# Side-chain replacements in a minibinder for ribonuclease HII

The surface this minibinder covers on bacterial ribonuclease HII is built mostly from loops and helices, with lysines and aspartates scattered among polar and hydrophobic side chains. Every structure here is predicted, and every outcome is computed from those structures, not measured.

Target sequence: MISRKEFDNTIKQKYNVKLISGSDESGRGCIAGPLVAASVILKDDYFNSKIKDSKLLSSKLREQLFDEIINNCLAYQIRIVSAKQVDQLNPLQASLQAIQQTIQKLKIKPELALIDGNKNIDLKDYKSICIIKGDDKSFSISCASILAKVTRDKILNELSLKYPMYGFDKHKGYCTQFHLQAVKKYGVIENVHRKSYKPILQILNNSKN

Starting binder, 66 residues: MDEFFIQVQAVVRLLARRAGASDLDDLFVAVVEVLDDNDVAPGDLSEEELQRIIARYNRRQRERRQ

Modelled complex:
């Protein structure tokens, strides 16, 4: 198994490029909260072996790595898509458009953008490829994953302070039994819950009689 | 019925017995996060991925005790 940094170097050689970016999103599958996308271009000599499966790391370590990534990047962009905006599009389009915007807004244009997943984005004037399990394979994508997840988790923690009965600090917007019971008891929160997602839509339809 | 939700609940029950986990909602979140990361169906989780889920669950439990 090659390191995530070695993977990125292999991609640079394969495509004959020196400057790559990594992109990922957090929260597409959640019934509440924003979707967050991030893109990053790292300094060529930056590596940290603790940057791996970011979801195995403590919140404190993830936040420290967020700061380290920012201090060791050439450019980064983070895009926050509200629950209302996700509903206006759809989850896939919201994710793809957010990632596209983070790549286009990078202050340095990457020669090749590495995007987590199996759905490539056809960006005019940009070259991009998708990397299946990219968070696990690519150092650049792993760093973007941390940027997106830390940003989203902070927003969910703030929501938990404002709406403590829903458990946002625990389930981070996922459709747990606790979350569903709280929505049934206390209601759907405007601009927090994604009204187009099946579990929320079913609750709204049942309440209409 | 939501087949994805049913399949995830089955994985949660399996891992709860295997790992002695009592917080089923935290375990549910850990399962979904690993499924998202790997773009894999619940029925296709490897033993390595199951171990990642357990590790993720244990970390969440430690953080709650602080």
């Amino acid at each position: 198994m090659i390191s995530r940094k070695e993977f990125d170097n292999t991609i640079k050689q394969k495509y004959n490029v020196k400057l790559i970016s990594g992109s990922d999103e957090s929260g597409r599958g959640c019934i509440a909260g924003p979707l967050v996308a991030a893109s990053v271009i790292l300094k060529d000599d930056y590596f940290n072996s603790k940057i791996k499966d970011s979801k195995l790391l403590s919140s404190k370590l993830r936040e420290q790595l967020f700061d380290e990534i920012i201090n060791n990047c050439l450019a980064y962009q983070i895009r926050i898509v509200s629950a209302k905006q996700v509903d206006q599009l759809n989850p896939l389009q919201a994710s793809l458009q957010a990632i596209q915007q983070t790549i286009q807004k990078l202050k340095i244009k990457p020669e090749l953008a590495l995007i987590d997943g199996n759905k490539n984005i056809d960006l005019k004037d940009y070259k991009s490829i998708c990397i299946i399990k990219g968070d696990d394979k690519s150092f650049s994508i792993s760093c973007a994953s941390i940027l997106a997840k830390v940003t989203r988790d902070k927003i969910l923690n703030e929501l938990s302070l404002k709406y403590p009965m829903y458990g946002f600090d625990k389930h981070k917007g996922y459709c747990t039994q606790f979350h569903l019971q709280a929505v049934k008891k206390y209601g759907v929160i405007e601009n927090v819950h994604r009204k187009s997602y099946k579990p929320i839509l079913q609750i709204l339809n049942n309440s209409k009689n | 019925m939501d087949e994805f939700f049913i399949q995830v609940q089955a994985v949660v029950r399996l891992l709860a017995r295997r790992a002695g986990a009592s917080d089923l909602d935290d375990l549910f979140v850990a399962v979904v996060e690993v499924l998202d990361d790997n773009d894999v169906a619940p029925g296709d989780l490897s033993e390595e991925e199951l171990q990642r889920i357990i590790a993720r669950y244990n970390r969440r439990q430690r953080e709650r005790r602080q």

Each candidate is made from, and compared with, the best design so far, called the incumbent. Residues belong to the binder unless marked as the target's.

## Candidate 1: p.Glu63Ile

What does isoleucine do in place of this helix 3 glutamate?

Result: The modelled interaction gets weaker. Glu63 rests against target Ser58 and hydrogen-bonds to the backbone and side chain of target Ser59. Isoleucine cannot make those bonds, a likely cause, although the candidate has no reliable pose.

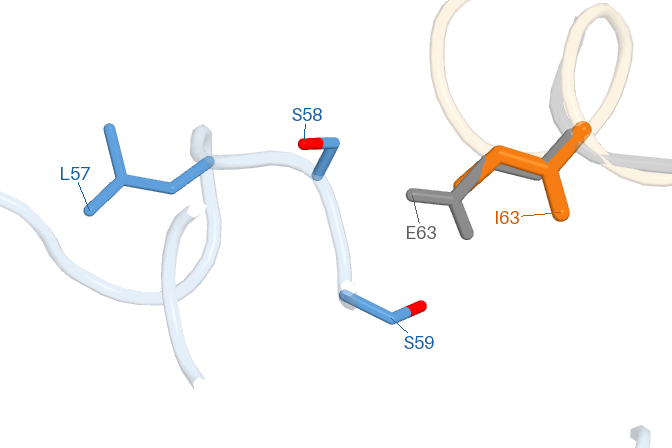
p.Glu63Ile overlaid on the incumbent's pose near target Ser58 and Ser59, with the old side chain gray, the new orange and target residues blue. Only one of the repeated predictions is pictured each time, with dashes for its possible hydrogen bonds; the discussion ignores those that don't recur across predictions.

## Candidate 2: p.Asp26Tyr

How does a large aromatic side chain fare at this helix 2 position?

Result: The predicted effect is negative. Asp26 has no consistent target partner and the candidate cannot be placed with confidence, so contacts do not explain the outcome.

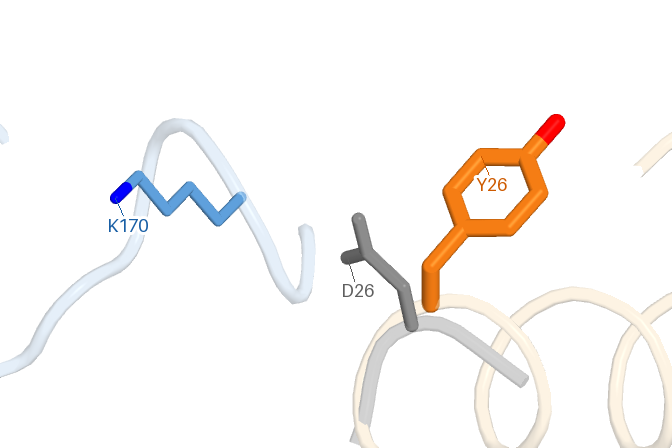
p.Asp26Tyr near target Lys170.

## Candidate 3: p.Arg59Lys

What follows from exchanging one positive residue for another in helix 3?

Result: The replacement is expected to hurt. Arg59 lies against target Leu56 and Leu57 and hydrogen-bonds to the former's backbone. Lysine keeps the charge but changes the shape; with its placement uncertain, the cause stays open.

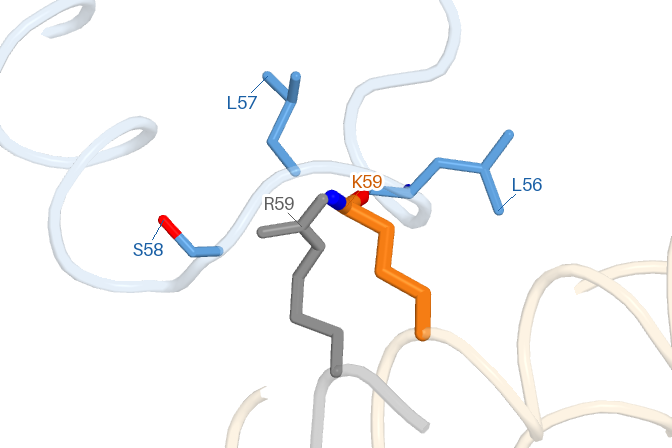
p.Arg59Lys beside target Leu56 and Leu57.

## Candidate 4: p.Glu33Tyr + p.Arg52Tyr

What happens when tyrosines replace charges in helices 2 and 3?

Result: The pair is computed to be unfavorable. Glu33 touches target Lys55 and Tyr174 and forms a salt bridge with target Lys149, while Arg52 pairs with target Asp136. Losing either bridge could matter, but no dependable pose emerges and neither replacement is tested alone.

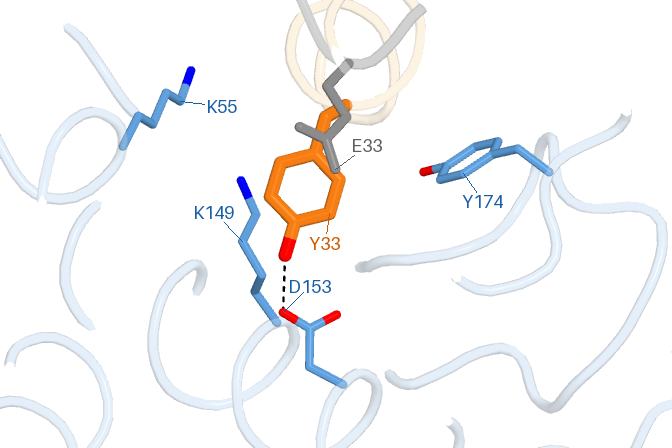
p.Glu33Tyr among target Lys55, Lys149 and Tyr174.

## Candidate 5: p.Asp25Gln

How does a longer, neutral amide compare with this helix 2 aspartate?

Result: Predicted binding weakens. Asp25 sits against target Thr176 and hydrogen-bonds to the backbone of target Gln177 and Phe178. A short carboxylate suits exposed backbone NH groups, and glutamine probably fits them less well, though its position is unresolved.

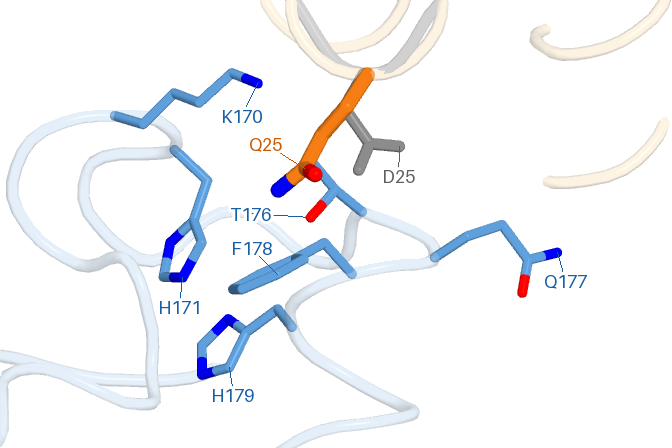
p.Asp25Gln superimposed on the incumbent's pose by target Thr176, Gln177 and Phe178.

## Candidate 6: p.Asp25Leu

What about leucine at the same position?

Result: This too is expected to hurt, and it yields no trustworthy pose. Leucine branches like aspartate, but its side chain accepts no hydrogen bonds. Together, the two replacements suggest that the site prefers a short, charged acceptor.

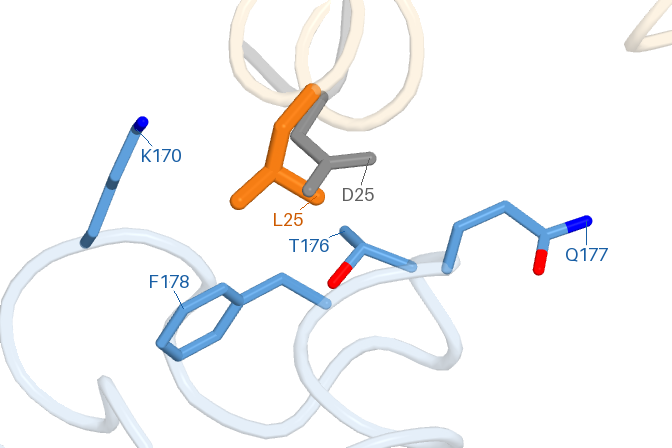
p.Asp25Leu overlaid on the incumbent's pose by target Thr176, Gln177 and Phe178.

## Candidate 7: p.Asp39Asn

Does the charge on this loop residue matter?

Result: The modelled interaction is about unchanged, and the starting design remains the incumbent. Asp39 hydrogen-bonds to target Asn118, whereas Asn39 only grazes target Arg28 and Gly117. That bond apparently contributes little.

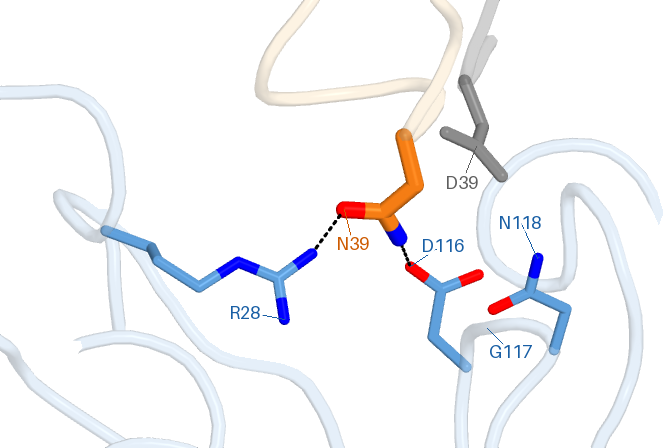
p.Asp39Asn near target Arg28, Gly117 and Asn118.

## Candidate 8: p.Val32Gln

What does a longer, polar side chain do here in helix 2?

Result: The modelled interaction gets stronger, making this the incumbent. Valine and glutamine both lean on target Tyr174, and elsewhere Phe5 gains contact with target Pro199. A small shift in the binder's seating may be responsible.

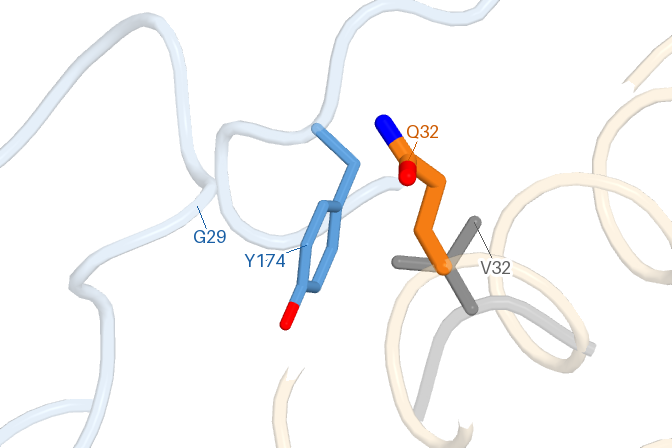
p.Val32Gln beside target Gly29 and Tyr174.

## Candidate 9: p.Val29Glu

How does a negative charge fare one helical turn earlier?

Result: The predicted effect is strongly negative. Val29 nestles against the rings of target His171 and Tyr174. Burying a carboxylate there would probably cost it its surrounding water, though no reliable pose is available to confirm this.

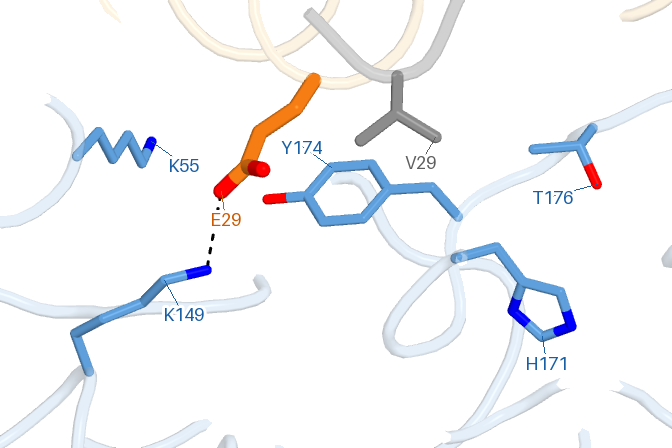
p.Val29Glu near target His171 and Tyr174.

## Candidate 10: p.Gln9Leu + p.Arg52Tyr

What comes of leucine in helix 1 together with tyrosine in helix 3?

Result: The computed effect is neutral, so neither is kept. Gln9 has no stable contact, and Leu9 merely brushes target Gln177. Position 52 trades its salt bridge with target Asp136 for a hydrogen bond to target Asp53 and packing against target Leu56. These changes, with shifts at Phe28 and Gln32, may cancel.

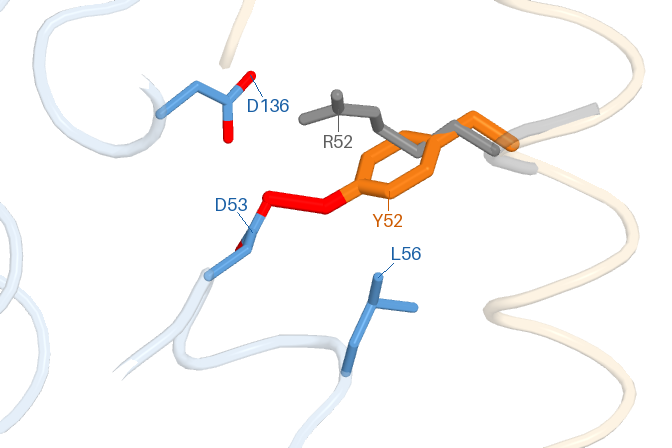
p.Arg52Tyr among target Asp53, Leu56 and Asp136.

## Candidate 11: p.Phe28Tyr

What difference does a hydroxyl make on this helix 2 ring?

Result: Predicted binding becomes much stronger, and Tyr28 joins Gln32 in the incumbent. Phe28 contacts target Cys175 and Thr176; Tyr28 lies against target Thr176 and Gln177, hydrogen-bonding to the latter. Gln32 gains packing and a backbone hydrogen bond at target Cys175, while Phe5 moves from target Pro199 to target Leu180. The benefit may reflect both the hydroxyl's bond and this wider adjustment.

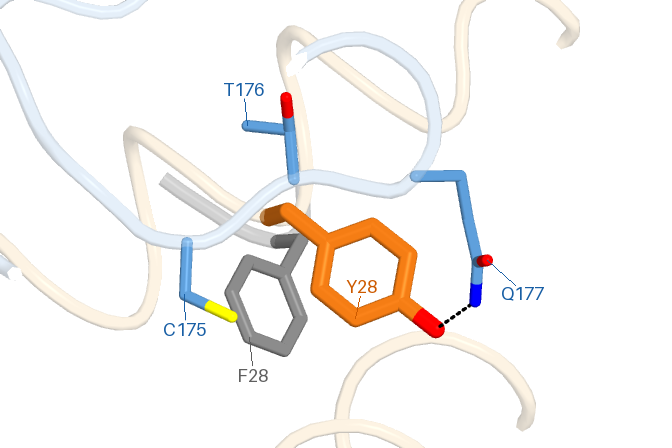
p.Phe28Tyr beside target Cys175, Thr176 and Gln177.

## Candidate 12: p.Tyr28Ala + p.Arg59Ala

What happens when two large side chains shrink to alanine?

Result: The pair is computed to be favorable and is carried forward. Ala28 loses the hydrogen bond to target Gln177 and scarcely reaches target Cys175. Ala59 still touches target Leu56, but gives up target Leu57 and removes a positive charge near target Arg62. Elsewhere, Phe5 meets target Thr176 and Arg56 pairs with target Asp53. Reduced repulsion may contribute, but neither alanine can be credited alone.

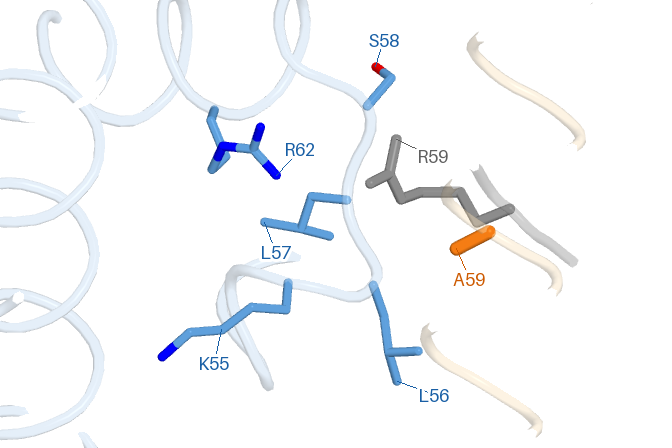
p.Arg59Ala near target Leu56, Leu57 and Arg62.

## Candidate 13: p.Glu33Tyr + p.Arg56Lys

How does tyrosine in helix 2 combine with lysine in helix 3?

Result: Together they weaken the modelled interaction. Tyr33 retains contact with target Lys55 and Tyr174. Lys56 keeps the salt bridge with target Asp53 but no longer touches target Lys55. The cost could lie in that lost packing or in removing an acid beside a target lysine.

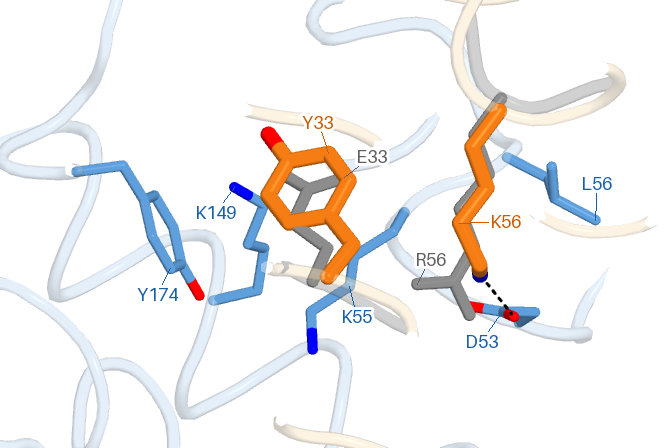
p.Glu33Tyr + p.Arg56Lys around target Asp53, Lys55 and Tyr174.

## Candidate 14: p.Arg64Glu

What does reversing a charge near the end of helix 3 do?

Result: Predicted binding stays level, and the incumbent stands. Arg64 presses against the like-charged target Lys170, whereas Glu64 forms a salt bridge with it. Water may screen these charges enough that the pairing adds little.

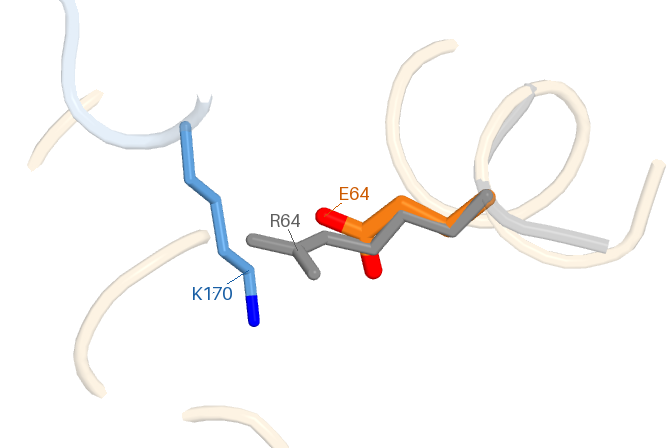
p.Arg64Glu beside target Lys170.

## Candidate 15: p.Asp2Tyr + p.Glu33Gln

What follows from removing acids in the N-terminal loop and helix 2?

Result: The combination is computed to be unfavorable. Tyr2 preserves contact with target Lys198 and Pro199, but its backbone loses a hydrogen bond to target Gln202. Gln33 still touches target Lys55 and Tyr174, now without a charge. Either loss could be responsible.

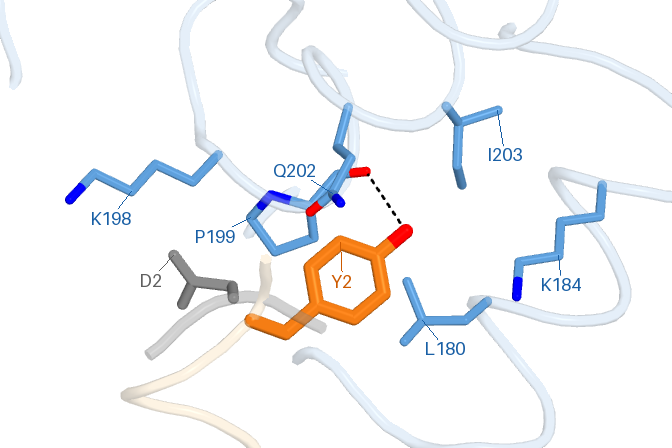
p.Asp2Tyr near target Lys198, Pro199 and Gln202.

## Candidate 16: p.Phe5Gln + p.Arg52Glu

How does a polar residue in helix 1 combine with a charge reversal in helix 3?

Result: The pair is expected to help, and both are kept. Phe5 touches target Cys175, Thr176 and Leu180, while Gln5 retains only the first. Glu52 gives up salt bridges with target Asp53 and Asp136 and sits near the latter's like charge. Asp2 and Glu33 also lose contacts, so the interface does not explain the gain.

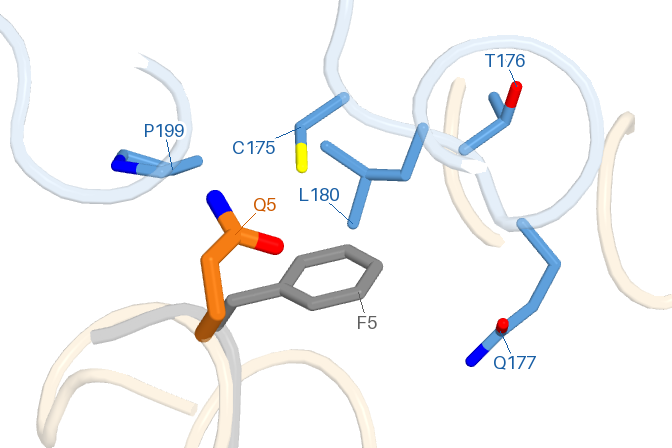
p.Phe5Gln near target Cys175, Thr176 and Leu180.

## The design with p.Phe5Gln + p.Phe28Ala + p.Val32Gln + p.Arg52Glu + p.Arg59Ala

Candidate 16 is the best overall, with a confidently modelled interface and much stronger predicted binding than the start.

Final sequence: MDEFQIQVQAVVRLLARRAGASDLDDLAVAVQEVLDDNDVAPGDLSEEELQEIIARYNARQRERRQ

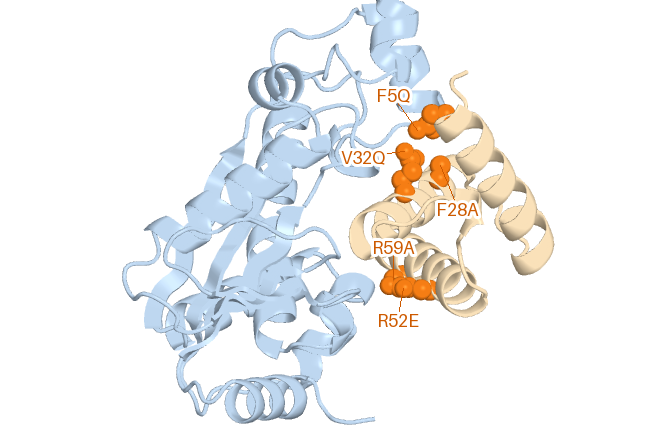
The final complex, with the target pale blue, the binder pale orange and side chains that differ from the start as orange spheres.

## What this target wants from a binder

The predictions favor helix 2 seated against the target from His171 to Phe178. There they prefer a short carboxylate at binder position 25 for backbone hydrogen bonds, a small hydrophobic residue at 29, and glutamine at 32, which reaches target Tyr174 and Cys175. Tyrosine is much preferred to phenylalanine at 28, yet the ring is dispensable when 28 and 59 both become alanine.

On helix 3, they favor Glu63 for its hydrogen bonds to target Ser59. Glu33, near target Lys149, also seems worth keeping, although it is only ever replaced alongside another residue.

The predictions argue most strongly against glutamate at 29, and also against glutamine or leucine at 25, tyrosine at 26, lysine at 59 and isoleucine at 63. Positions 39, 52 and 64 appear more tolerant, and a salt bridge at 52 or 64 is by itself a poor guide to predicted binding.